Interviewer: The target is a DUF86 domain-containing protein from the Terrabacteria group: MSKIDDLTRLKHIRDASERIIQFTEGRSRSDLDTDEMLALALVRLVEIIGEAANHISPDCQGNYSNIPWRQMIGMRNRLVHAYFDVDLDILWVVVSRNIPTVLGQITTVLAMLENQ

The starting antibody Fv, with heavy (HC) and light (LC) chains each numbered sequentially, is: VH: QVQLVESGGGLVQPGGSLRLSCAASGLSFIAINMNWVRQAPGKGLEWVSVIWYKGNINYADSVKGRFTISRHNSKNTLYLEMNSLRPEDTAVYYCARGDWWPFWAMDVWGQGTTVTVSS VL: DIQLTQSPSSLSASVGDRVTITCQASQDIDRDLNWYQQKPGKAPKLLIYDANTLHTGVPSRFSASGSGTDFTFTISSLQPEDIATYYCQHTDDSSLLWYTFGGGTKVEIK

Backbone model:
Amino acid sequence: MSKIDDLTRLKHIRDASERIIQFTEGRSRSDLDTDEMLALALVRLVEIIGEAANHISPDCQGNYSNIPWRQMIGMRNRLVHAYFDVDLDILWVVVSRNIPTVLGQITTVLAMLENQ
Amino acid sequence: QVQLVESGGGLVQPGGSLRLSCAASGLSFIAINMNWVRQAPGKGLEWVSVIWYKGNINYADSVKGRFTISRHNSKNTLYLEMNSLRPEDTAVYYCARGDWWPFWAMDVWGQGTTVTVSS
Amino acid sequence: DIQLTQSPSSLSASVGDRVTITCQASQDIDRDLNWYQQKPGKAPKLLIYDANTLHTGVPSRFSASGSGTDFTFTISSLQPEDIATYYCQHTDDSSLLWYTFGGGTKVEIK
């Protein structure tokens, strides 16, 4: 019985963020209207990021307070209004604008922690 | 780079009307709430109205029934139609965007346009 | 309706002083509180959102804390460029958006 530590959770965020960037390469907002598999995959990856962020210790979150932990944890709830309805406008903004910024921030933190 | 520029302010008599515009550049209105916030001379900030990215609209009680907010997404322009103007509507009017990130906080503001209501 | 009460309405302090401003909500608003700076003759600028998260590019001498009804904004070492009026602000996004500003706190240098 091992707990996944903060470092492992940060790596999960990085890996899911990289997949989001890969899946959205060459895509546009309108692709979310026509490619249901893409939209569902992106929602799942956003959920993974939020779950990983939620399990990062308060001490780690405090040490890197310029990372938007609460936004990351709450992303899924903001883009799903009812269990059958996904806000594709928020999803597109999350995957095209917010996640690239998060990836940069998390990559920097990982570089700092792995050099200790 | 994101910019908001207000226009349409001026001097108007009580009971008159004005239409304010806010031109946005460097942004799309996708998942963006747009606000009007005013500041009377020497006073604090007062929220006036919001149009939510989903189209929901709300107004401060002081302007309900007299002001109408709207936007034209393809022109990236926000509007405020002001009718039945009163001296207490005299203020600098700012447009401000509320991005869902960071939690609808107003992270970009225009420089404001001045409305003066006096006889 | 939610009311925000800022204290004090104005203050004067010396360069290097620690400055503290409070904001009290009329009911529990969790962490849904933002802080803005407005320098004389300028538009407001977002400093802090979600109670304590610094907005991009905001100097680390600015900080904030609180949840529920009692919120605090702090400048750890006042600088000449910090002459401004500071506003707390709440957004209720649970239904239609409703924005409320505090009355403001004017900060001057002695």
């Amino acid at each position: 019985m091992s707990k996944i530590d903060d470092l492992t959770r940060l790596k999960h965020i990085r890996d899911a963020s990289e997949r989001i960037i890969q899946f959205t390469e060459g895509r546009s907002r309108s692709d979310l209207d026509t490619d249901e598999m893409l939209a569902l995959a992106l929602v799942r990856l956003v959920e993974i990021i939020g779950e990983a962020a939620n399990h990062i210790s308060p001490d780690c979150q405090g040490n890197y307070s310029n990372i938007p932990w609460r936004q990351m944890i709450g992303m899924r709830n903001r883009l799903v209004h009812a269990y059958f309805d996904v806000d594709l406008d928020i999803l597109w903004v999350v995957v095209s604008r917010n996640i690239p910024t998060v990836l940069g921030q998390i990559t920097t933190v990982l570089a700092m922690l792995e050099n200790q | 780079q994101v910019q908001l520029v207000e226009s349409g302010g001026g001097l108007v008599q009580p009971g008159g009307s004005l239409r304010l515009s806010c031109a946005a550049s460097g942004l799309s209105f996708i998942a963006i709430n747009m606000n009007w916030v005013r500041q009377a001379p020497g006073k604090g900030l007062e929220w006036v109205s919001v149009i939510w990215y989903k189209g929901n609209i709300n107004y401060a009680d002081s302007v309900k029934g007299r002001f109408t907010i709207s936007r034209h997404n393809s022109k990236n322009t926000l509007y405020l139609e002001m009718n039945s103007l009163r001296p207490e509507d005299t203020a600098v009017y700012y447009c401000a965007r509320g991005d869902w990130w960071p939690f609808w906080a107003m992270d970009v503001w225009g420089q404001g346009t001045t409305v003066t209501v006096s006889s | 309706d939610i009311q925000l009460t800022q204290s004090p309405s104005s203050l004067s302090a010396s360069v290097g002083d620690r400055v503290t401003i409070t904001c009290q909500a009329s009911q529990d608003i969790d962490r849904d509180l933002n802080w803005y700076q407005q320098k004389p003759g300028k538009a407001p600028k977002l400093l802090i959102y979600d109670a304590n998260t610094l907005h991009t590019g905001v100097p680390s001498r600015f900080s904030a804390s609180g949840s529920g009804t009692d919120f605090t904004f702090t400048i750890s070492s006042l600088q000449p460029e910090d002459i401004a009026t500071y506003y707390c602000q709440h957004t209720d996004d649970s239904s239609l958006l409703w924005y409320t500003f505090g009355g403001g706190t004017k900060v001057e240098i002695k």

Designer: Every structure and binding outcome here is computed, not measured.

Interviewer: What happens with HC Arg97 to Lys, HC Trp101 to Val, LC Arg31 to Ile and LC Tyr49 to Leu?

Designer: HC Trp101 lies against target Pro68, Gln71, Met75, Asn98 and Val102, and LC Tyr49 also meets Gln71. The HC and LC arginines sit near target Arg97 and Arg70, respectively. Predicted affinity is far lower, so the starting design remains the reference. No reliable pose emerges, but valine probably cannot cover tryptophan's broad patch.

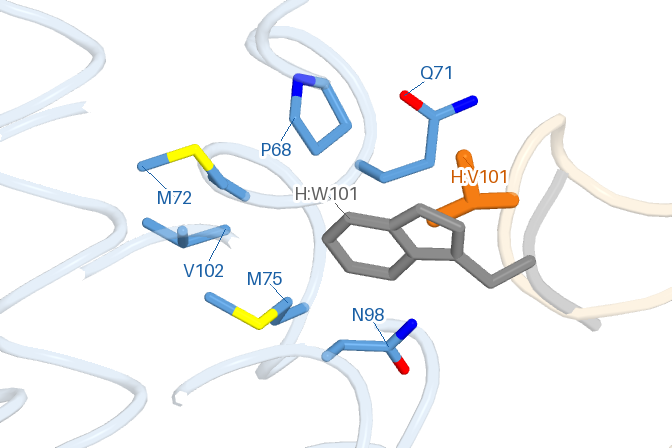
HC Trp101 to Val near target Pro68, Gln71 and Met75, with the old side chain gray, the new orange and target residues blue. Dashes in these pictures mark polar contacts in a single prediction; a bond that most other predictions lack is treated as absent in the text.

Interviewer: What about HC Trp100 to Phe, HC Phe103 to Tyr and LC Thr91 to Val?

Designer: HC Trp100 contacts target Met75, Arg78, Ile90 and Val94 and hydrogen-bonds to Asn98. HC Phe103 meets target Gln71 and Arg78, while LC Thr91 has no lasting contact. Predicted affinity is about unchanged, and the reference stays. HC Phe100 gives up target Met75 and Asn98, while HC Tyr103 hydrogen-bonds to the target's Gln71 backbone, so losses and gains may cancel.

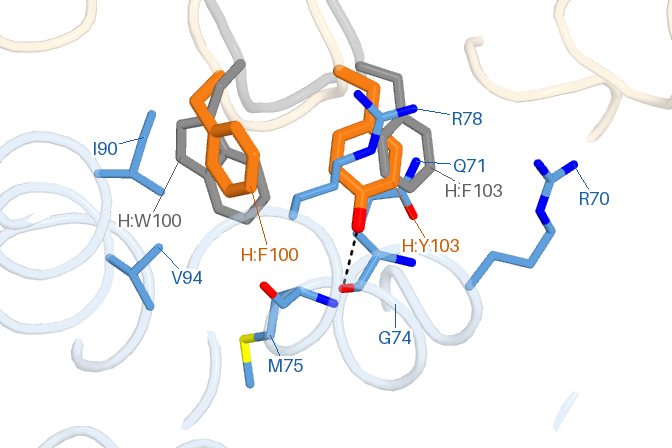
HC Trp100 to Phe and HC Phe103 to Tyr beside target Gln71, Arg78 and Ile90.

Interviewer: And HC Tyr53 to Pro, HC Trp100 to Phe, HC Phe103 to Val and LC Asp30 to Thr?

Designer: HC Tyr53 hydrogen-bonds to target Asp87 and rests on Ile90, the other two rings share target Arg78, and LC Asp30 grazes target Arg70. This trial gives lower predicted affinity. Proline loses the tyrosine's contacts and HC Val103 keeps only target Gln71, which probably outweighs a new salt bridge from LC Asp32 to target Arg70.

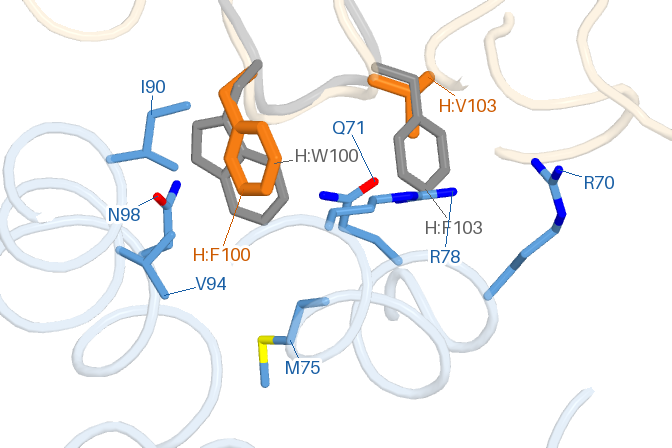
HC Trp100 to Phe and HC Phe103 to Val near target Gln71, Met75 and Arg78.

Interviewer: How do HC Ile30 to Phe, HC Tyr53 to Gly and LC Asp93 to Gly fare?

Designer: HC Ile30 touches target Asp89 and Val93, HC Tyr53 holds target Asp87 and Ile90, and LC Asp93 forms a salt bridge with target Arg78. Predicted affinity is lower. The pose is uncertain, though the glycines plausibly cost both a ring's packing and a charge pair.

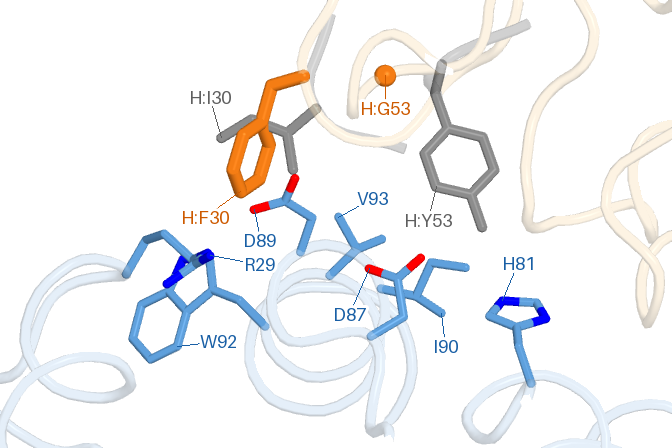
HC Ile30 to Phe and HC Tyr53 to Gly near target Asp87, Asp89 and Val93.

Interviewer: What of HC Trp100 to Phe, HC Pro102 to Tyr, HC Phe103 to Tyr and LC Asn52 to Asp?

Designer: HC Trp100 and HC Phe103 both lean on target Arg78, HC Pro102 skims target Gln71, and LC Asn52 has no stable partner. Predicted affinity is far higher, and all four edits enter the reference.

LC Asp52 forms a salt bridge with target Arg70, which also gains a hydrogen bond from LC Thr53 and packing from HC Tyr103. HC Phe100 and HC Trp101 make backbone hydrogen bonds with target Arg78 and Gln71, respectively, although HC Asp99 loses its bridge to target Arg97. The edits at HC 100 and 103 also appeared in the neutral second trial, so the difference may lie in the added acid or in freeing the loop from proline.

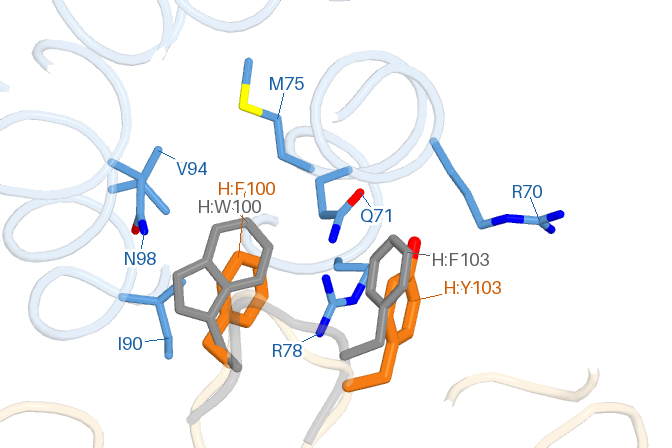
HC Trp100 to Phe and HC Phe103 to Tyr beside target Arg70, Gln71 and Arg78.

Interviewer: What follows from HC Ala31 to Gln, HC Phe100 to Ile, LC Asp50 to Glu and LC Asp52 to Trp?

Designer: HC Ala31 sits against target Ile90 and Val93, HC Phe100 covers the neighboring hydrophobic patch, and both aspartates pair with target Arg70. Predicted affinity is far lower than the reference's. Without a dependable pose, crowding by glutamine, loss of the phenyl ring and loss of an acid are only possible causes.

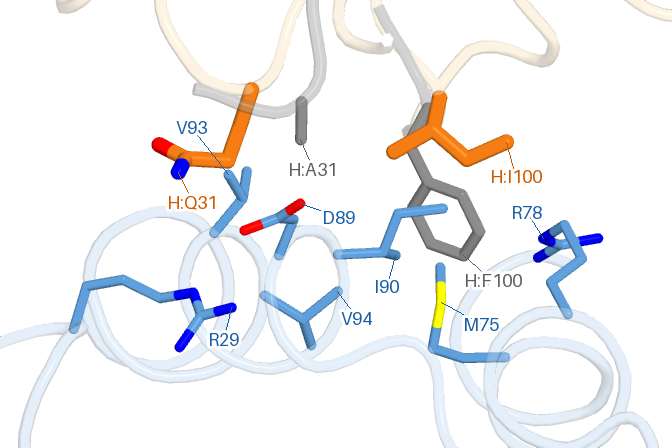
HC Phe100 to Ile and HC Ala31 to Gln near target Met75, Ile90 and Val93.

Interviewer: And HC Ile30 to Leu, HC Trp52 to Ser and LC Tyr49 to Val?

Designer: HC Ile30 contacts target Asp89 and Val93, HC Trp52 has no persistent contact, and LC Tyr49 now hydrogen-bonds to target Gln71. Predicted affinity is higher, making this the reference. Leucine keeps the same partners, neither serine nor valine engages the target, and HC Phe100 additionally reaches target Leu79. The loop may settle better, but the contacts do not clearly explain the gain.

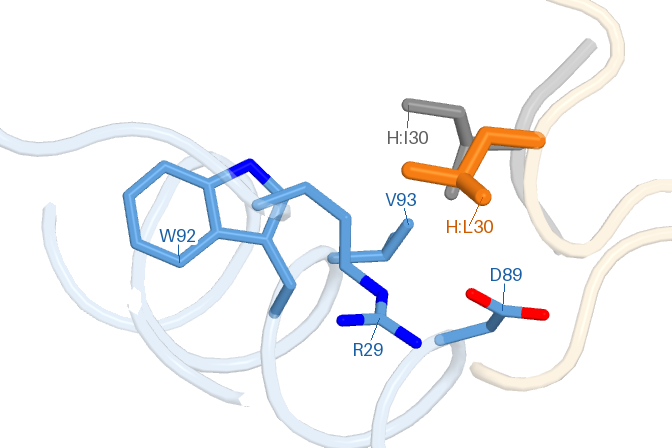
HC Ile30 to Leu beside target Asp89, Trp92 and Val93.

Interviewer: What about HC Tyr53 to Asn, HC Phe100 to Val and HC Tyr102 to Trp?

Designer: HC Tyr53 engages target Asp87 and Ile90, HC Phe100 spans target Met75, Arg78, Leu79, Ile90 and Val94, and HC Tyr102 brushes target Gln71. The result is far lower predicted affinity. Asparagine scarcely reaches its partners, and valine retains only target Arg78 and Ile90. HC Trp102 does settle against target Gln71, apparently too little to repay two lost rings.

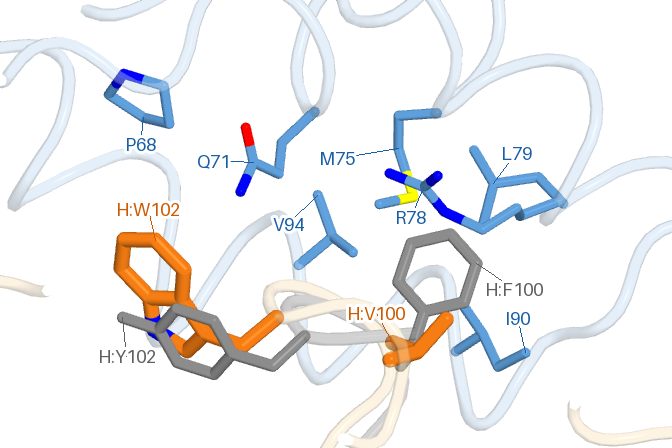
HC Phe100 to Val and HC Tyr102 to Trp near target Gln71, Arg78 and Ile90.

Interviewer: How does a trial of HC Phe100 to Leu, LC Arg31 to Lys and LC Asp50 to Gly turn out?

Designer: HC Phe100 fills that same patch, while LC Arg31 lies near target Arg70 and LC Asp50 only grazes it here. Predicted affinity comes out far lower. Both new LC residues contact target Arg70, but leucine loses target Met75, Leu79 and Val94. Being hydrophobic seems insufficient at HC 100 without a ring's breadth.

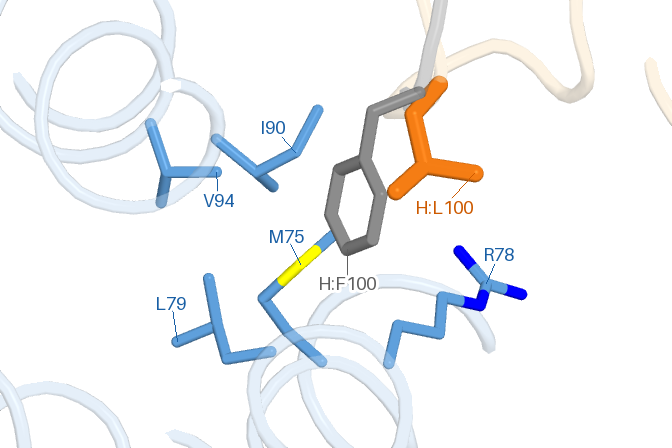
HC Phe100 to Leu among target Met75, Leu79, Ile90 and Val94.

Interviewer: And HC Gly98 to Ala, HC Tyr103 to Trp and LC Leu96 to Pro?

Designer: Of these, only HC Tyr103 steadily touches the target, at Arg70, Gln71 and Arg78. Predicted affinity is higher, and the reference takes all three edits. Tryptophan keeps those partners, while HC Ala31 adds packing against target Asp89 and LC Thr53 against target Arg70. The larger ring may cover those long side chains better, or alanine and proline may stiffen their loops. This trial cannot separate the effects.

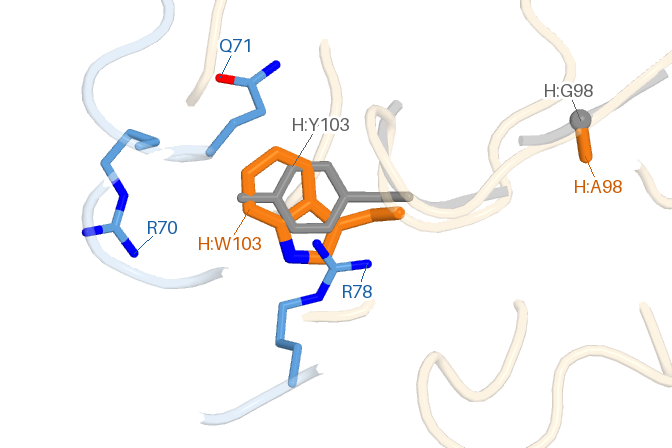
HC Tyr103 to Trp and HC Gly98 to Ala with target Arg70, Gln71 and Arg78.

Interviewer: What happens with HC Leu30 to Ile, HC Phe100 to Ala and LC Arg31 to Tyr?

Designer: HC Leu30 meets target Asp89 and Val93, HC Phe100 occupies the hydrophobic patch, and LC Arg31 neighbors target Arg70. Predicted affinity is far lower. Isoleucine preserves its contacts and alanine keeps the backbone hydrogen bond, but its packing shrinks to target Ile90, the likely main cost. LC Asp93 also loses its bridge to target Arg78.

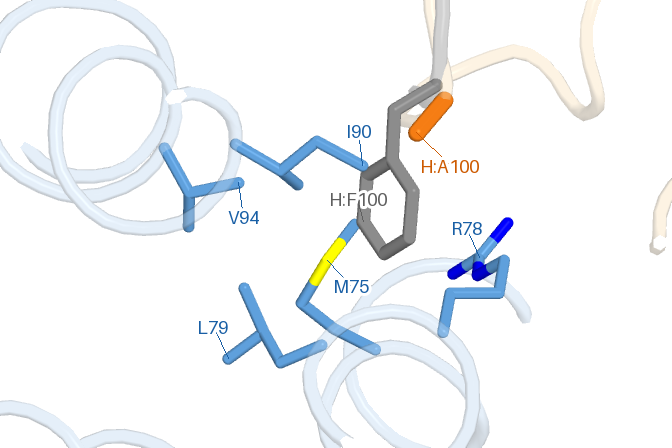
HC Phe100 to Ala among target Met75, Arg78, Ile90 and Val94.

Interviewer: What of HC Tyr53 to Ala, HC Tyr102 to His, LC Arg31 to Leu and LC Asp93 to Pro?

Designer: HC Tyr53 covers target Asp87, Asp89 and Ile90, and HC Tyr102 skims target Gln71. LC Arg31 faces target Arg70, and LC Asp93 pairs with target Arg78. Here predicted affinity is lower. None of the replacements makes more than a glancing contact. Removing the like-charge pairing probably cannot offset the lost hydrogen bond, packing and salt bridge.

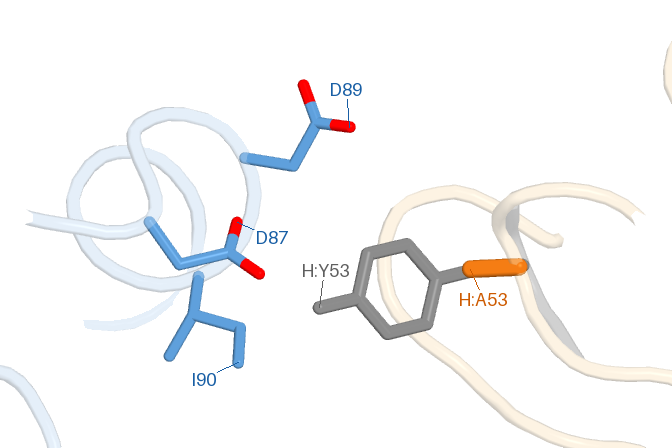
HC Tyr53 to Ala beside target Asp87, Asp89 and Ile90.

Interviewer: And HC Leu30 to Ala, HC Tyr53 to Gly, HC Phe100 to Ser and HC Tyr102 to Phe?

Designer: The first three together cover target Asp87, Asp89, Val93 and the hydrophobic patch, while HC Tyr102 brushes target Gln71. This combination has far lower predicted affinity. Alanine loses target Val93, glycine makes no lasting contact, and serine keeps only target Ile90. HC Phe102 remains peripheral, so the three shrunken side chains are the likelier cause.

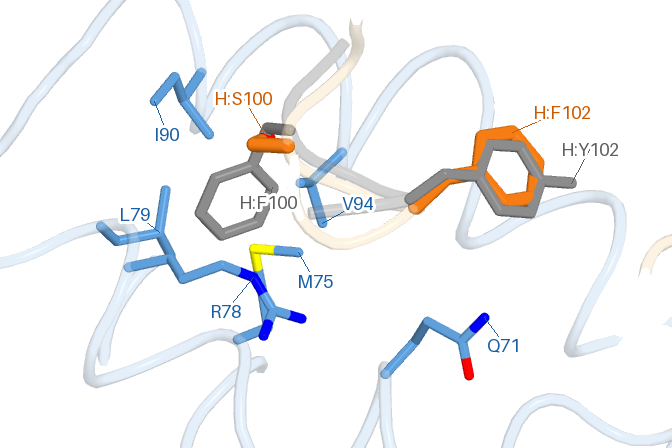
HC Phe100 to Ser and HC Tyr102 to Phe near target Gln71, Met75 and Ile90.

Interviewer: How about HC Trp103 to Gly, LC Arg31 to Gly and LC Asp93 to Ala?

Designer: HC Trp103 lies across target Arg70, Gln71 and Arg78, with LC Arg31 near the first arginine and LC Asp93 bridging to the second. Predicted affinity ends up far lower. All three positions disengage, and LC Asp50 loses its salt bridge to target Arg70. The binder appears to give up much of its hold on both arginines.

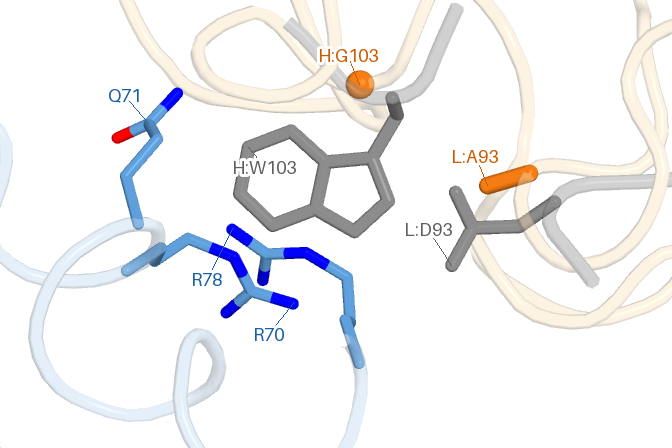
HC Trp103 to Gly and LC Asp93 to Ala near target Arg70, Gln71 and Arg78.

Interviewer: What comes of HC Phe100 to Leu, HC Trp104 to Ala, LC Arg31 to Trp and LC Thr53 to Glu?

Designer: Both HC rings touch target Ile90 in the hydrophobic patch, and both LC residues sit by target Arg70. Predicted affinity is far lower. The new LC side chains engage target Arg70, and HC Asp99 regains its bridge to target Arg97. However, leucine keeps only target Ile90 and alanine loses contact, suggesting that gains at the edge cannot replace central aromatic packing.

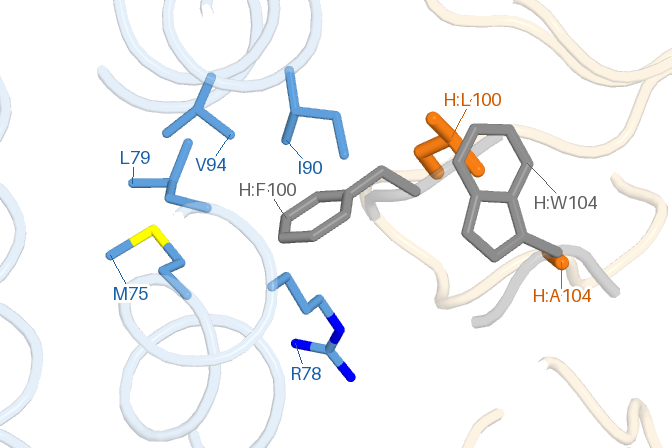
HC Phe100 to Leu and HC Trp104 to Ala near target Met75, Ile90 and Val94.

Interviewer: Which design is best overall?

Designer: The reference from the tenth trial, whose predicted affinity is far higher than the start's. It carries HC Leu30, Ser52, Ala98, Phe100, Tyr102 and Trp103, plus LC Val49, Asp52 and Pro96.

Its sequence is: VH: QVQLVESGGGLVQPGGSLRLSCAASGLSFLAINMNWVRQAPGKGLEWVSVISYKGNINYADSVKGRFTISRHNSKNTLYLEMNSLRPEDTAVYYCARADFWYWWAMDVWGQGTTVTVSS VL: DIQLTQSPSSLSASVGDRVTITCQASQDIDRDLNWYQQKPGKAPKLLIVDADTLHTGVPSRFSASGSGTDFTFTISSLQPEDIATYYCQHTDDSSPLWYTFGGGTKVEIK

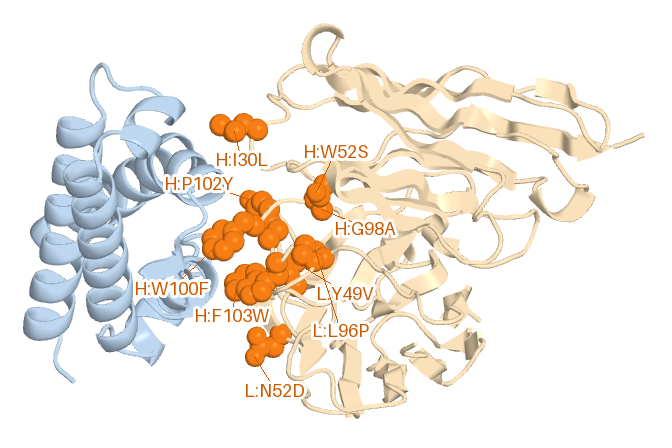
The whole final complex, with the target pale blue, the binder pale orange and side chains that differ from the start as orange spheres.

Interviewer: What does this target want from a binder?

Designer: The predictions favor an aromatic HC CDR3 loop against the target's helices. That means Phe or Trp at HC 100 for the patch around target Met75, Ile90 and Val94, HC Trp101 reaching from target Pro68 to Val102, a large ring at HC 103 across target Arg70, Gln71 and Arg78, and HC Trp104 on target Ile90.

Around that core, they favor HC Tyr53 and HC Lys54 for hydrogen bonding and charge pairing with target Asp87, and aliphatic HC Leu30 and small HC Ala31 against target Val93. Acids suit the target's arginines, with LC Asp50 at Arg70 and LC Asp93 at Arg78, though the LC Asp52 bridge is absent from the final model.

They disfavor nonaromatic replacements at HC 53, 100, 101, 103 and 104, and removal of those acids. Because edits always come in groups, the best-supported lesson is the most repeated one: every trial that removes the ring at HC 100 has far lower predicted affinity.